The target is a cupin from Bacillaceae.

Target sequence: MNIFKLTGKHITHYHSNVHSFPLALTRDAAHIQLMTLQKGNKIGLHRATTPQRLYCVSGLLEVRNESSIELVKPYHCVQWEQGELHETIALEDAQLIVIETNSFH

Starting antibody Fv, with heavy (HC) and light (LC) chains each numbered sequentially: VH: EVQLQQSGAELVKPGASVKLSCTASGFDITDYPMHWVKQRPEQGLEWIGRIVAIIGDTKYDPKFQGKATITADTSSNTAYLQLSSLTSEDTAVYYCARLNVIAYWGQGTTLTVSS VL: DIVLTQSQKFMSTSVGDRVSVTCKASQNDGGPVAWYQQKPGQSPKALIYSYSKRHSGVPDRFTGSGSGTDFTLTISNVQSEDLAEYFCQQRNFDGVTFGGGTKLEIK

Predicted structure:
Amino acid sequence: MNIFKLTGKHITHYHSNVHSFPLALTRDAAHIQLMTLQKGNKIGLHRATTPQRLYCVSGLLEVRNESSIELVKPYHCVQWEQGELHETIALEDAQLIVIETNSFH
Amino acid sequence: EVQLQQSGAELVKPGASVKLSCTASGFDITDYPMHWVKQRPEQGLEWIGRIVAIIGDTKYDPKFQGKATITADTSSNTAYLQLSSLTSEDTAVYYCARLNVIAYWGQGTTLTVSS
Amino acid sequence: DIVLTQSQKFMSTSVGDRVSVTCKASQNDGGPVAWYQQKPGQSPKALIYSYSKRHSGVPDRFTGSGSGTDFTLTISNVQSEDLAEYFCQQRNFDGVTFGGGTKLEIK
């Protein structure tokens, strides 16, 4: 289980003024979901069928595998490997993005 | 270096309340849950509860519901344990701790409840 | 709720021996297990986290093992400074549980 902060980019091309937070580059098909999770509710304990990234957009999450339990704040990502047992709980009403693929760069 | 510095020993009368403090250095208490633990001789370590300071979210062991109140002041990087309606059963050493992955413990605060 | 049982409250051993401190959880999948050493008059010191990983500066004579509901702290080549009480701990989303402790006496 690996948790990291998203790196933002300031985009000025084409007279833009926007902050971009790249999520992933994939080589194969990806399953991508926007999810909402109310305080106290869970994504219940199960094994990842592929490598998986879960991004906290808003709110606050707590995540685990078999060996650790960690907070996931907004603009942070947790990555689980294929077969890894994992669970997520919302400590505060949360919006999150989940990306599942065999081919994260 | 990570350190948890706790407030000094307290001698209080039954029925009173007390507020113990734990100031963190070497990390931000908004990044990790802050825990409180009670230790009496012969009773071992008893988890009281924890706070997730960034949102003020608390959880308590059922034995401490109504007895303990955990708060935090993020601007001072300090967690607090308030104990109410004190009795002789509350006489103990109280520890604050960070228990995520690598654990750090404060030095402990001795509370004595005596008539 | 999860209960952690350390069935041996007191153990006596000699310098150079190998001892095993046991910890049994009442339920499976209760979360990661840690071990702490507490010397007389001191706060607990972290030894092991995530079942078997040693904390920085912990001698490799301390080994954590186990899975499911049965966990063990093994101390190989016991030293006189290992005189302490040893606690297991388990943590999950609902909270933290400690074992009752095992006091190790060195002869």
């Amino acid at each position: 289980m690996n948790i990291f902060k998203l790196t933002g980019k300031h985009i000025t091309h084409y007279h833009s003024n926007v902050h971009s937070f790249p999520l992933a580059l994939t080589r194969d098909a990806a399953h991508i979901q926007l999810m909402t999770l109310q305080k106290g509710n869970k994504i219940g304990l199960h094994r990842a069928t592929t490598p998986q990234r879960l991004y906290c957009v808003s709110g606050l999450l707590e995540v685990r595998n078999e060996s650790s339990i960690e907070l996931v704040k907004p603009y942070h990502c947790v990555q689980w490997e294929q077969g890894e047992l994992h669970e997520t709980i919302a400590l505060e009403d949360a919006q999150l993005i989940v990306i599942e693929t065999n081919s994260f760069h | 270096e990570v350190q948890l510095q706790q407030s000094g020993a307290e001698l209080v009368k039954p029925g009173a309340s007390v507020k113990l403090s734990c100031t963190a250095s070497g990390f931000d208490i908004t990044d990790y849950p802050m825990h409180w633990v009670k230790q009496r001789p012969e009773q071992g370590l008893e988890w009281i509860g924890r706070i997730v300071a960034i949102i003020g979210d608390t959880k308590y062991d059922p034995k401490f519901q109504g007895k303990a109140t955990i708060t935090a002041d993020t601007s001072s990087n300090t967690a607090y344990l308030q104990l109410s309606s004190l009795t002789s059963e509350d006489t103990a050493v109280y520890y604050c701790a960070r228990l995520n992955v690598i654990a750090y413990w404060g030095q402990g605060t001795t509370l004595t409840v005596s008539s | 709720d999860i209960v952690l049982t350390q069935s041996q409250k007191f153990m006596s051993t000699s310098v150079g021996d190998r001892v095993s401190v046991t910890c049994k959880a009442s339920q499976n999948d209760g979360g990661p297990v840690a071990w702490y050493q507490q010397k007389p008059g001191q706060s607990p010191k972290a030894l092991i986290y995530s079942y078997s990983k040693r904390h920085s500066g912990v001698p490799d004579r301390f080994t954590g093992s186990g899975s499911g509901t049965d966990f063990t702290l093994t101390i190989s080549n016991v030293q006189s400074e290992d005189l302490a009480e040893y606690f297991c701990q388990q943590r999950n989303f609902d909270g933290v549980t400690f074992g009752g402790g095992t006091k190790l006496e060195i002869k």

Every structure and outcome here is a computer prediction, and none is a laboratory measurement.

## Mutant 1: LC 31

We begin with LC Gly31Asp, and predicted binding is reduced. The aspartate forms a salt bridge with target Arg64, which glycine only grazed. However, LC Pro32 leaves target Ile69 and HC Asp57 loses its bridge to target Lys39, so the new charge pair may cost more than it earns.

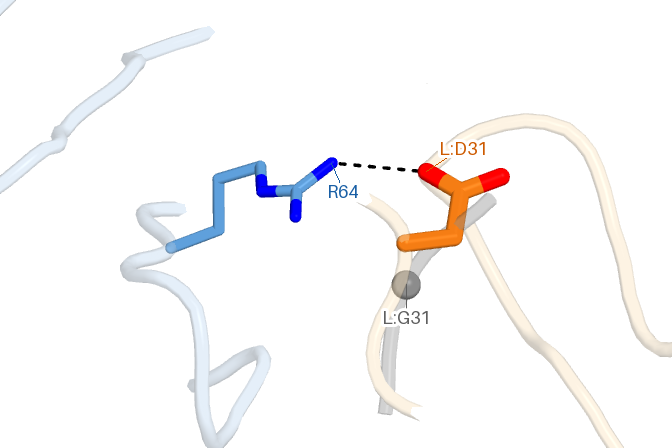
LC Gly31Asp beside target Arg64, with the old side chain gray, the new one orange and the target blue. Here and below, any dashes link polar atoms that lie close in one sampled model; the discussion ignores those that don't recur across predictions.

## Mutant 2: HC 32, 33 and LC 31, 93

HC Tyr32His/Pro33Gly with LC Gly31Tyr/Phe93Met is predicted to be very harmful. LC Tyr31 reaches target Leu45 and Glu87, but HC Gly33 gives up target Leu71, LC Met93 misses target Thr88, and the pose shifts. We cannot single out one swap.

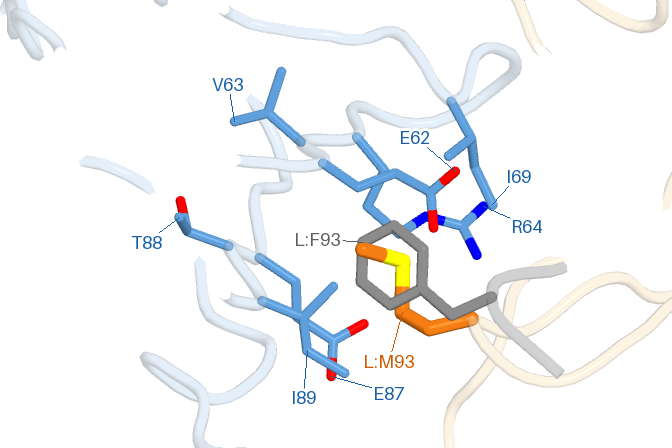
LC Phe93Met amid target Glu62 to Arg64, Ile69 and Glu87 to Ile89.

## Mutant 3: LC 92

LC Asn92Ser leaves predicted binding unchanged. Both small polar residues only brush target Ile69, so little seems to be at stake.

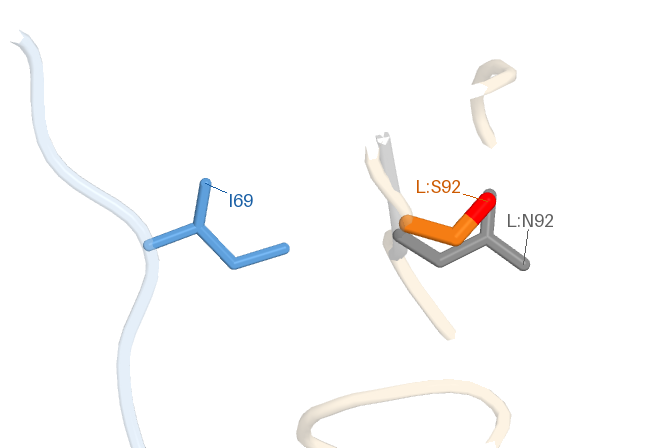
LC Asn92Ser near target Ile69.

## Mutant 4: LC 30

With LC Gly30Asn, predicted binding is improved. Glycine had no stable contact, whereas asparagine rests against target Leu85 and hydrogen-bonds through its backbone to target Arg64. This foothold apparently outweighs losses elsewhere, including LC Tyr51's bond to target Glu66. The mutant becomes our reference, the design we build on and compare against.

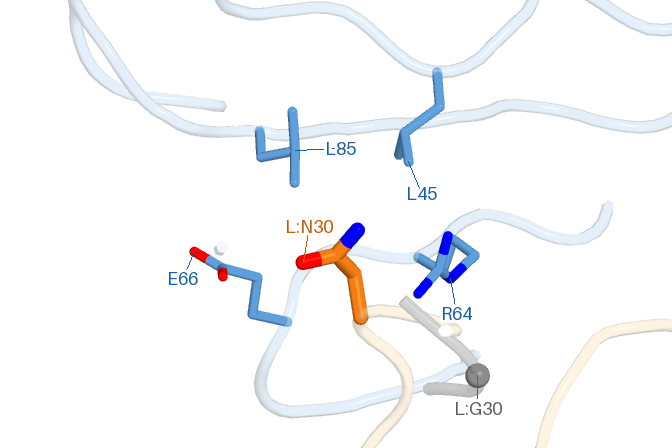
LC Gly30Asn with target Leu45, Arg64, Glu66 and Leu85, the old binder overlaid on the new pose.

## Mutant 5: HC 101

HC Val101Glu is predicted to be harmless. Like valine, glutamate lies against target Ser68. It also brings a negative charge close to target Glu70, with no evident net penalty. We keep valine.

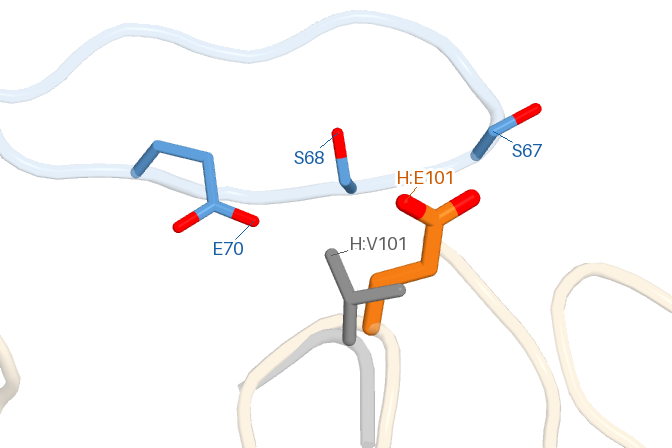
HC Val101Glu beside target Ser67, Ser68 and Glu70.

## Mutant 6: LC 91

Predicted binding is reduced by LC Arg91Tyr. The ring settles against target Ile69, which arginine only skimmed, and HC Asp57 regains target Lys39. These added contacts do not explain the decline.

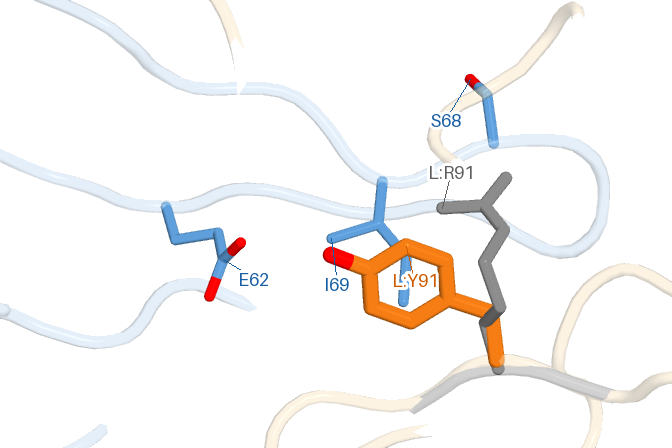
LC Arg91Tyr with target Glu62, Ser68 and Ile69.

## Mutant 7: HC 33, 54, 57 and LC 55

HC Pro33Leu/Ile54Tyr/Asp57Glu with LC His55Val is predicted to be helpful. HC Leu33 keeps the hydrophobic contact with target Leu71. Where isoleucine met only target Lys73, the broader HC Tyr54 also covers target Leu60 and Pro74. HC Thr30 gains a hydrogen bond to that lysine, while HC Glu57 stays marginal and LC Val55 makes no lasting contact.

The tyrosine is a plausible contributor, though it is not tested alone. All four swaps enter the reference.

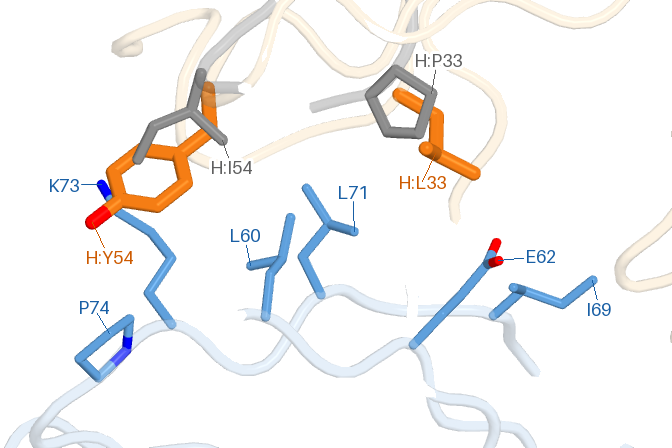
HC Ile54Tyr/Pro33Leu with target Leu60, Glu62, Ile69, Leu71, Lys73 and Pro74.

## Mutant 8: HC 33, 55 and LC 30

For HC Leu33Asn/Ile55Gln with LC Asn30His, predicted binding is sharply reduced. HC Asn33 trades target Leu71 for a hydrogen bond to target Glu62, and HC Gln55 loses target Leu91. LC His30 lets go of target Leu45 and Leu85. Polar gains seem a poor substitute for covering these leucines.

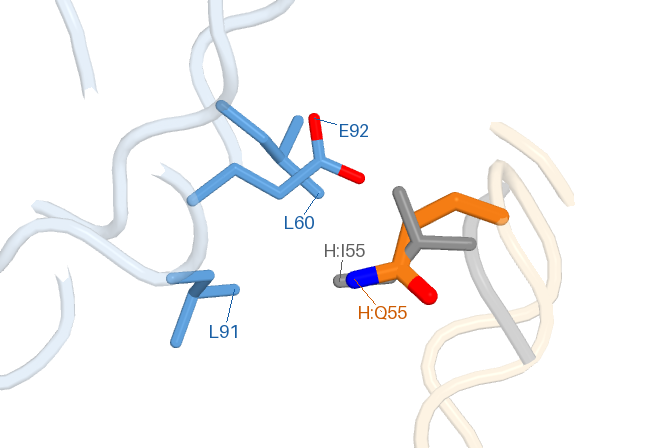
HC Ile55Gln against target Leu60, Leu91 and Glu92.

## Mutant 9: LC 91

LC Arg91Gln makes no appreciable difference to predicted binding. Glutamine, like arginine, hardly reaches target Ile69, and the positive charge appears dispensable. The reference stays.

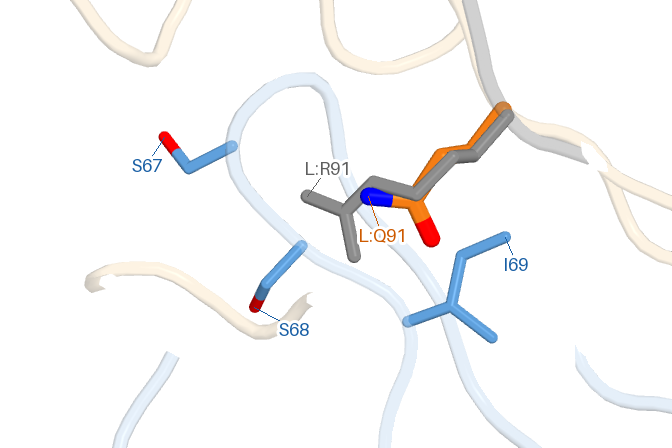
LC Arg91Gln near target Ser67, Ser68 and Ile69.

## Mutant 10: HC 31, 54 and LC 30, 93

HC Asp31Arg/Tyr54Ile with LC Asn30Lys/Phe93Arg is predicted to be severely harmful. The modelled placement is too uncertain for us to read new contacts. The swaps do remove an acid paired with target Lys73 and two well-seated aromatic rings, and they add positive charge where target Lys73 and Arg64 might repel it.

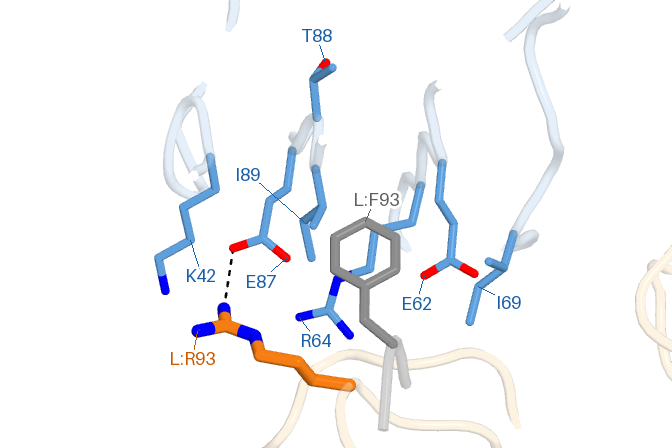
LC Phe93Arg with target Lys42, Glu62, Arg64, Ile69 and Glu87 to Ile89.

## Mutant 11: HC 32, 33, 54, 55

HC Tyr32Trp/Leu33Met/Tyr54Glu/Ile55Gly greatly reduces predicted binding. HC Trp32 remains peripheral, and HC Met33 extends to target Glu62 and Ile69. But HC Glu54 retains only target Lys73, and HC Gly55 abandons target Leu60 and Leu91. Stripping this hydrophobic cover is a likely cause.

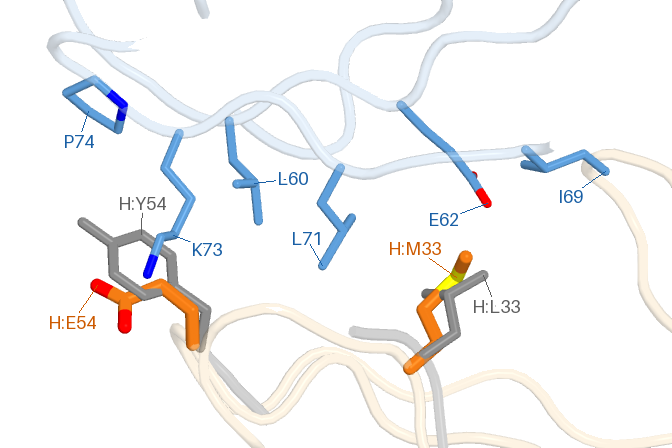
HC Leu33Met/Tyr54Glu with target Leu60, Glu62, Ile69, Leu71, Lys73 and Pro74.

## Mutant 12: HC 31, 32 and LC 31

Next comes HC Asp31Tyr/Tyr32Phe with LC Gly31Asn, and predicted binding is much reduced. HC Tyr31 touches target Lys73 and bonds to target His76, but cannot supply the salt bridge. HC Phe32 stays marginal, and LC Asn31 hydrogen-bonds to target Arg64. Losing either the acid or the glycine could be responsible.

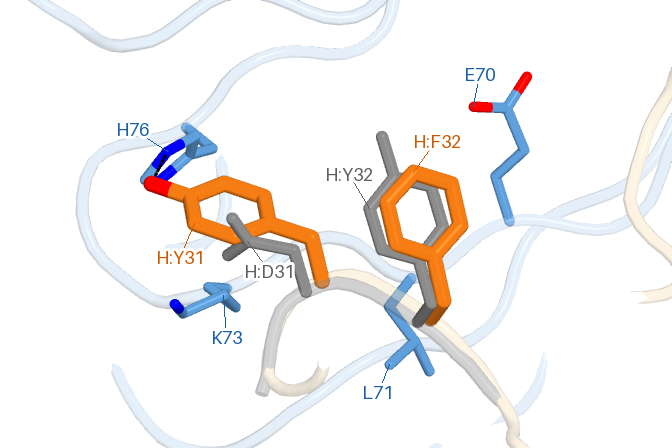
HC Asp31Tyr/Tyr32Phe near target Glu70, Leu71, Lys73 and His76.

## Mutant 13: HC 31 and LC 30, 50

HC Asp31Gln with LC Asn30His/Ser50Thr is predicted to do substantial harm. LC Thr50 still bonds to target Ser67, but neutral HC Gln31 forfeits the bridge to target Lys73, and LC His30 again loses target Leu45 and Leu85. New salt bridges elsewhere apparently fail to compensate.

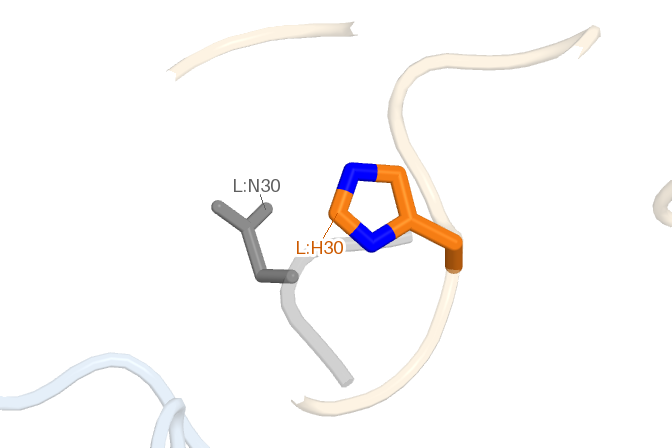
LC Asn30His, the old binder overlaid on the new pose, with no target residue near enough to draw.

## Mutant 14: LC 91

Predicted binding holds steady with LC Arg91Lys. Lysine also only skims target Ile69. Taken with the glutamine and tyrosine results, this suggests that flexible polar side chains fit here better than a rigid ring. We keep arginine.

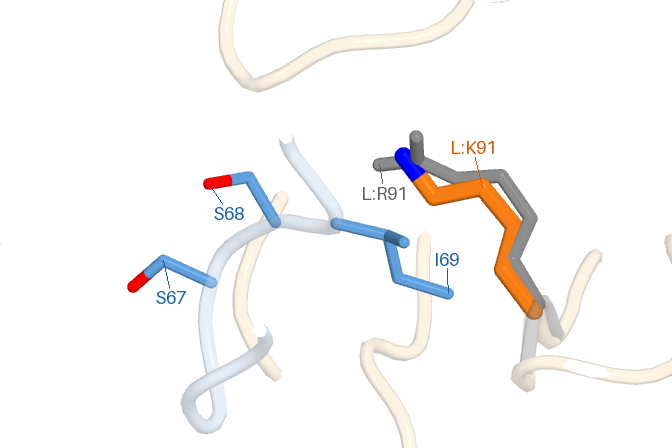
LC Arg91Lys near target Ser67, Ser68 and Ile69.

## Mutant 15: HC 32, 57, 101

With HC Tyr32Lys/Glu57Asp/Val101Glu, predicted binding is improved. Tyrosine only grazed target Leu71, whereas HC Lys32 forms a salt bridge with target Glu70. HC Glu101 lies against target Ser68, and neighbouring HC Asn100 gains hydrogen bonds to target Ser68 and Ile69. HC Asp57, the starting residue restored, remains peripheral.

Because HC Val101Glu alone was neutral in an earlier background, the lysine is an attractive but unproven explanation. The reference takes all three swaps.

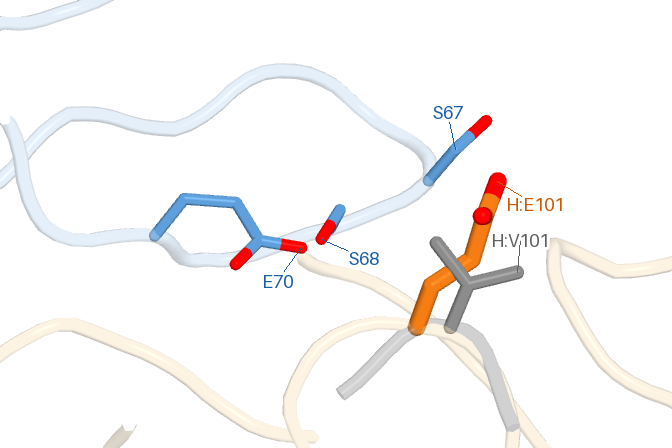
HC Val101Glu beside target Ser67, Ser68 and Glu70.

## Mutant 16: HC 52

HC Val52Leu is predicted to be very harmful. Leucine keeps target Leu71 and Leu91 and adds Leu60, but its neighbours pay: HC Leu33 loses target Leu71, HC Tyr54 loses target Pro74, and HC Ile55 loses target Leu91. One extra carbon seems enough to crowd this snug cluster.

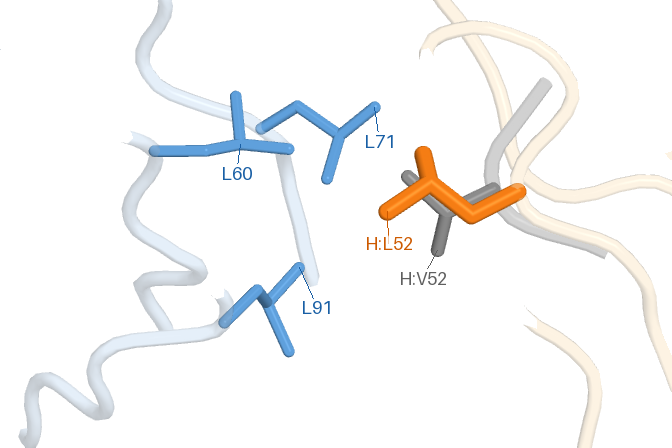
HC Val52Leu among target Leu60, Leu71 and Leu91.

## Mutant 17: LC 31

LC Gly31His reduces predicted binding. Histidine leans on target Arg64, while LC Asp29 loses its salt bridge to that arginine and LC Asn30 and Pro32 shed contacts. As with aspartate, adding a side chain here seems to unsettle the loop.

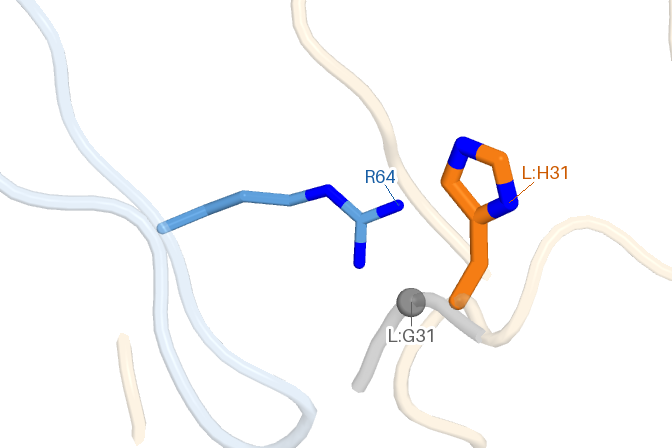
LC Gly31His beside target Arg64.

## Mutant 18: LC 92

In the current background, LC Asn92Ser is predicted to be harmless. Either residue makes only glancing contact with target Ile69, and we keep asparagine.

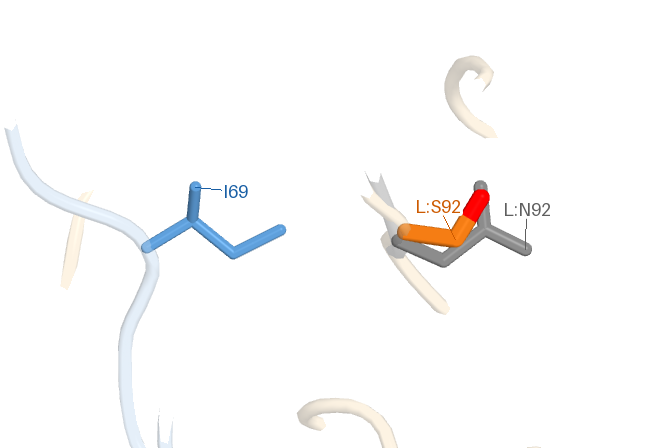
LC Asn92Ser near target Ile69.

## What this target wants

The best design is mutant 15, with predicted binding greatly improved over the start. It carries HC Tyr32Lys/Pro33Leu/Ile54Tyr/Val101Glu and LC Gly30Asn/His55Val, and its interface is modelled with confidence.

Final sequence: VH: EVQLQQSGAELVKPGASVKLSCTASGFDITDKLMHWVKQRPEQGLEWIGRIVAYIGDTKYDPKFQGKATITADTSSNTAYLQLSSLTSEDTAVYYCARLNEIAYWGQGTTLTVSS VL: DIVLTQSQKFMSTSVGDRVSVTCKASQNDNGPVAWYQQKPGQSPKALIYSYSKRVSGVPDRFTGSGSGTDFTLTISNVQSEDLAEYFCQQRNFDGVTFGGGTKLEIK

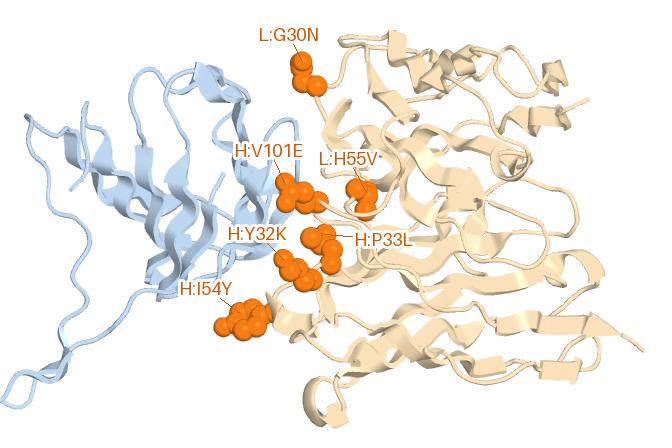
The final complex, target pale blue and binder pale orange, with side chains that differ from the start as orange spheres.

The predictions favor a closely fitted hydrophobic cluster over target Leu60, Leu71, Pro74 and Leu91: leucine at HC 33, compact valine at HC 52, tyrosine at HC 54 and isoleucine at HC 55. Beside it they favor complementary charges, with HC Asp31 facing target Lys73 and HC Lys32 facing target Glu70, while HC Asn100 hydrogen-bonds along target Ser68 to Glu70. Support for most of these comes from grouped swaps or modelled contacts.

On the light chain, they favor asparagine at LC 30 against target Leu45 and Leu85, and glycine at LC 31, between Asp29's bridge to target Arg64 and Pro32's seat on target Glu66 to Ile69. The aromatic LC Phe93 spans the target strands around Val63 and Ile89. LC 91, LC 92 and HC 101 accept the polar alternatives tried.

The predictions argue against extra bulk at HC 52, a side chain at LC 31 and tyrosine at LC 91. Less directly, they warn against giving up the HC 31 acid or making the hydrophobic cluster polar. Above all, they favor new contacts that leave their neighbours' contacts intact.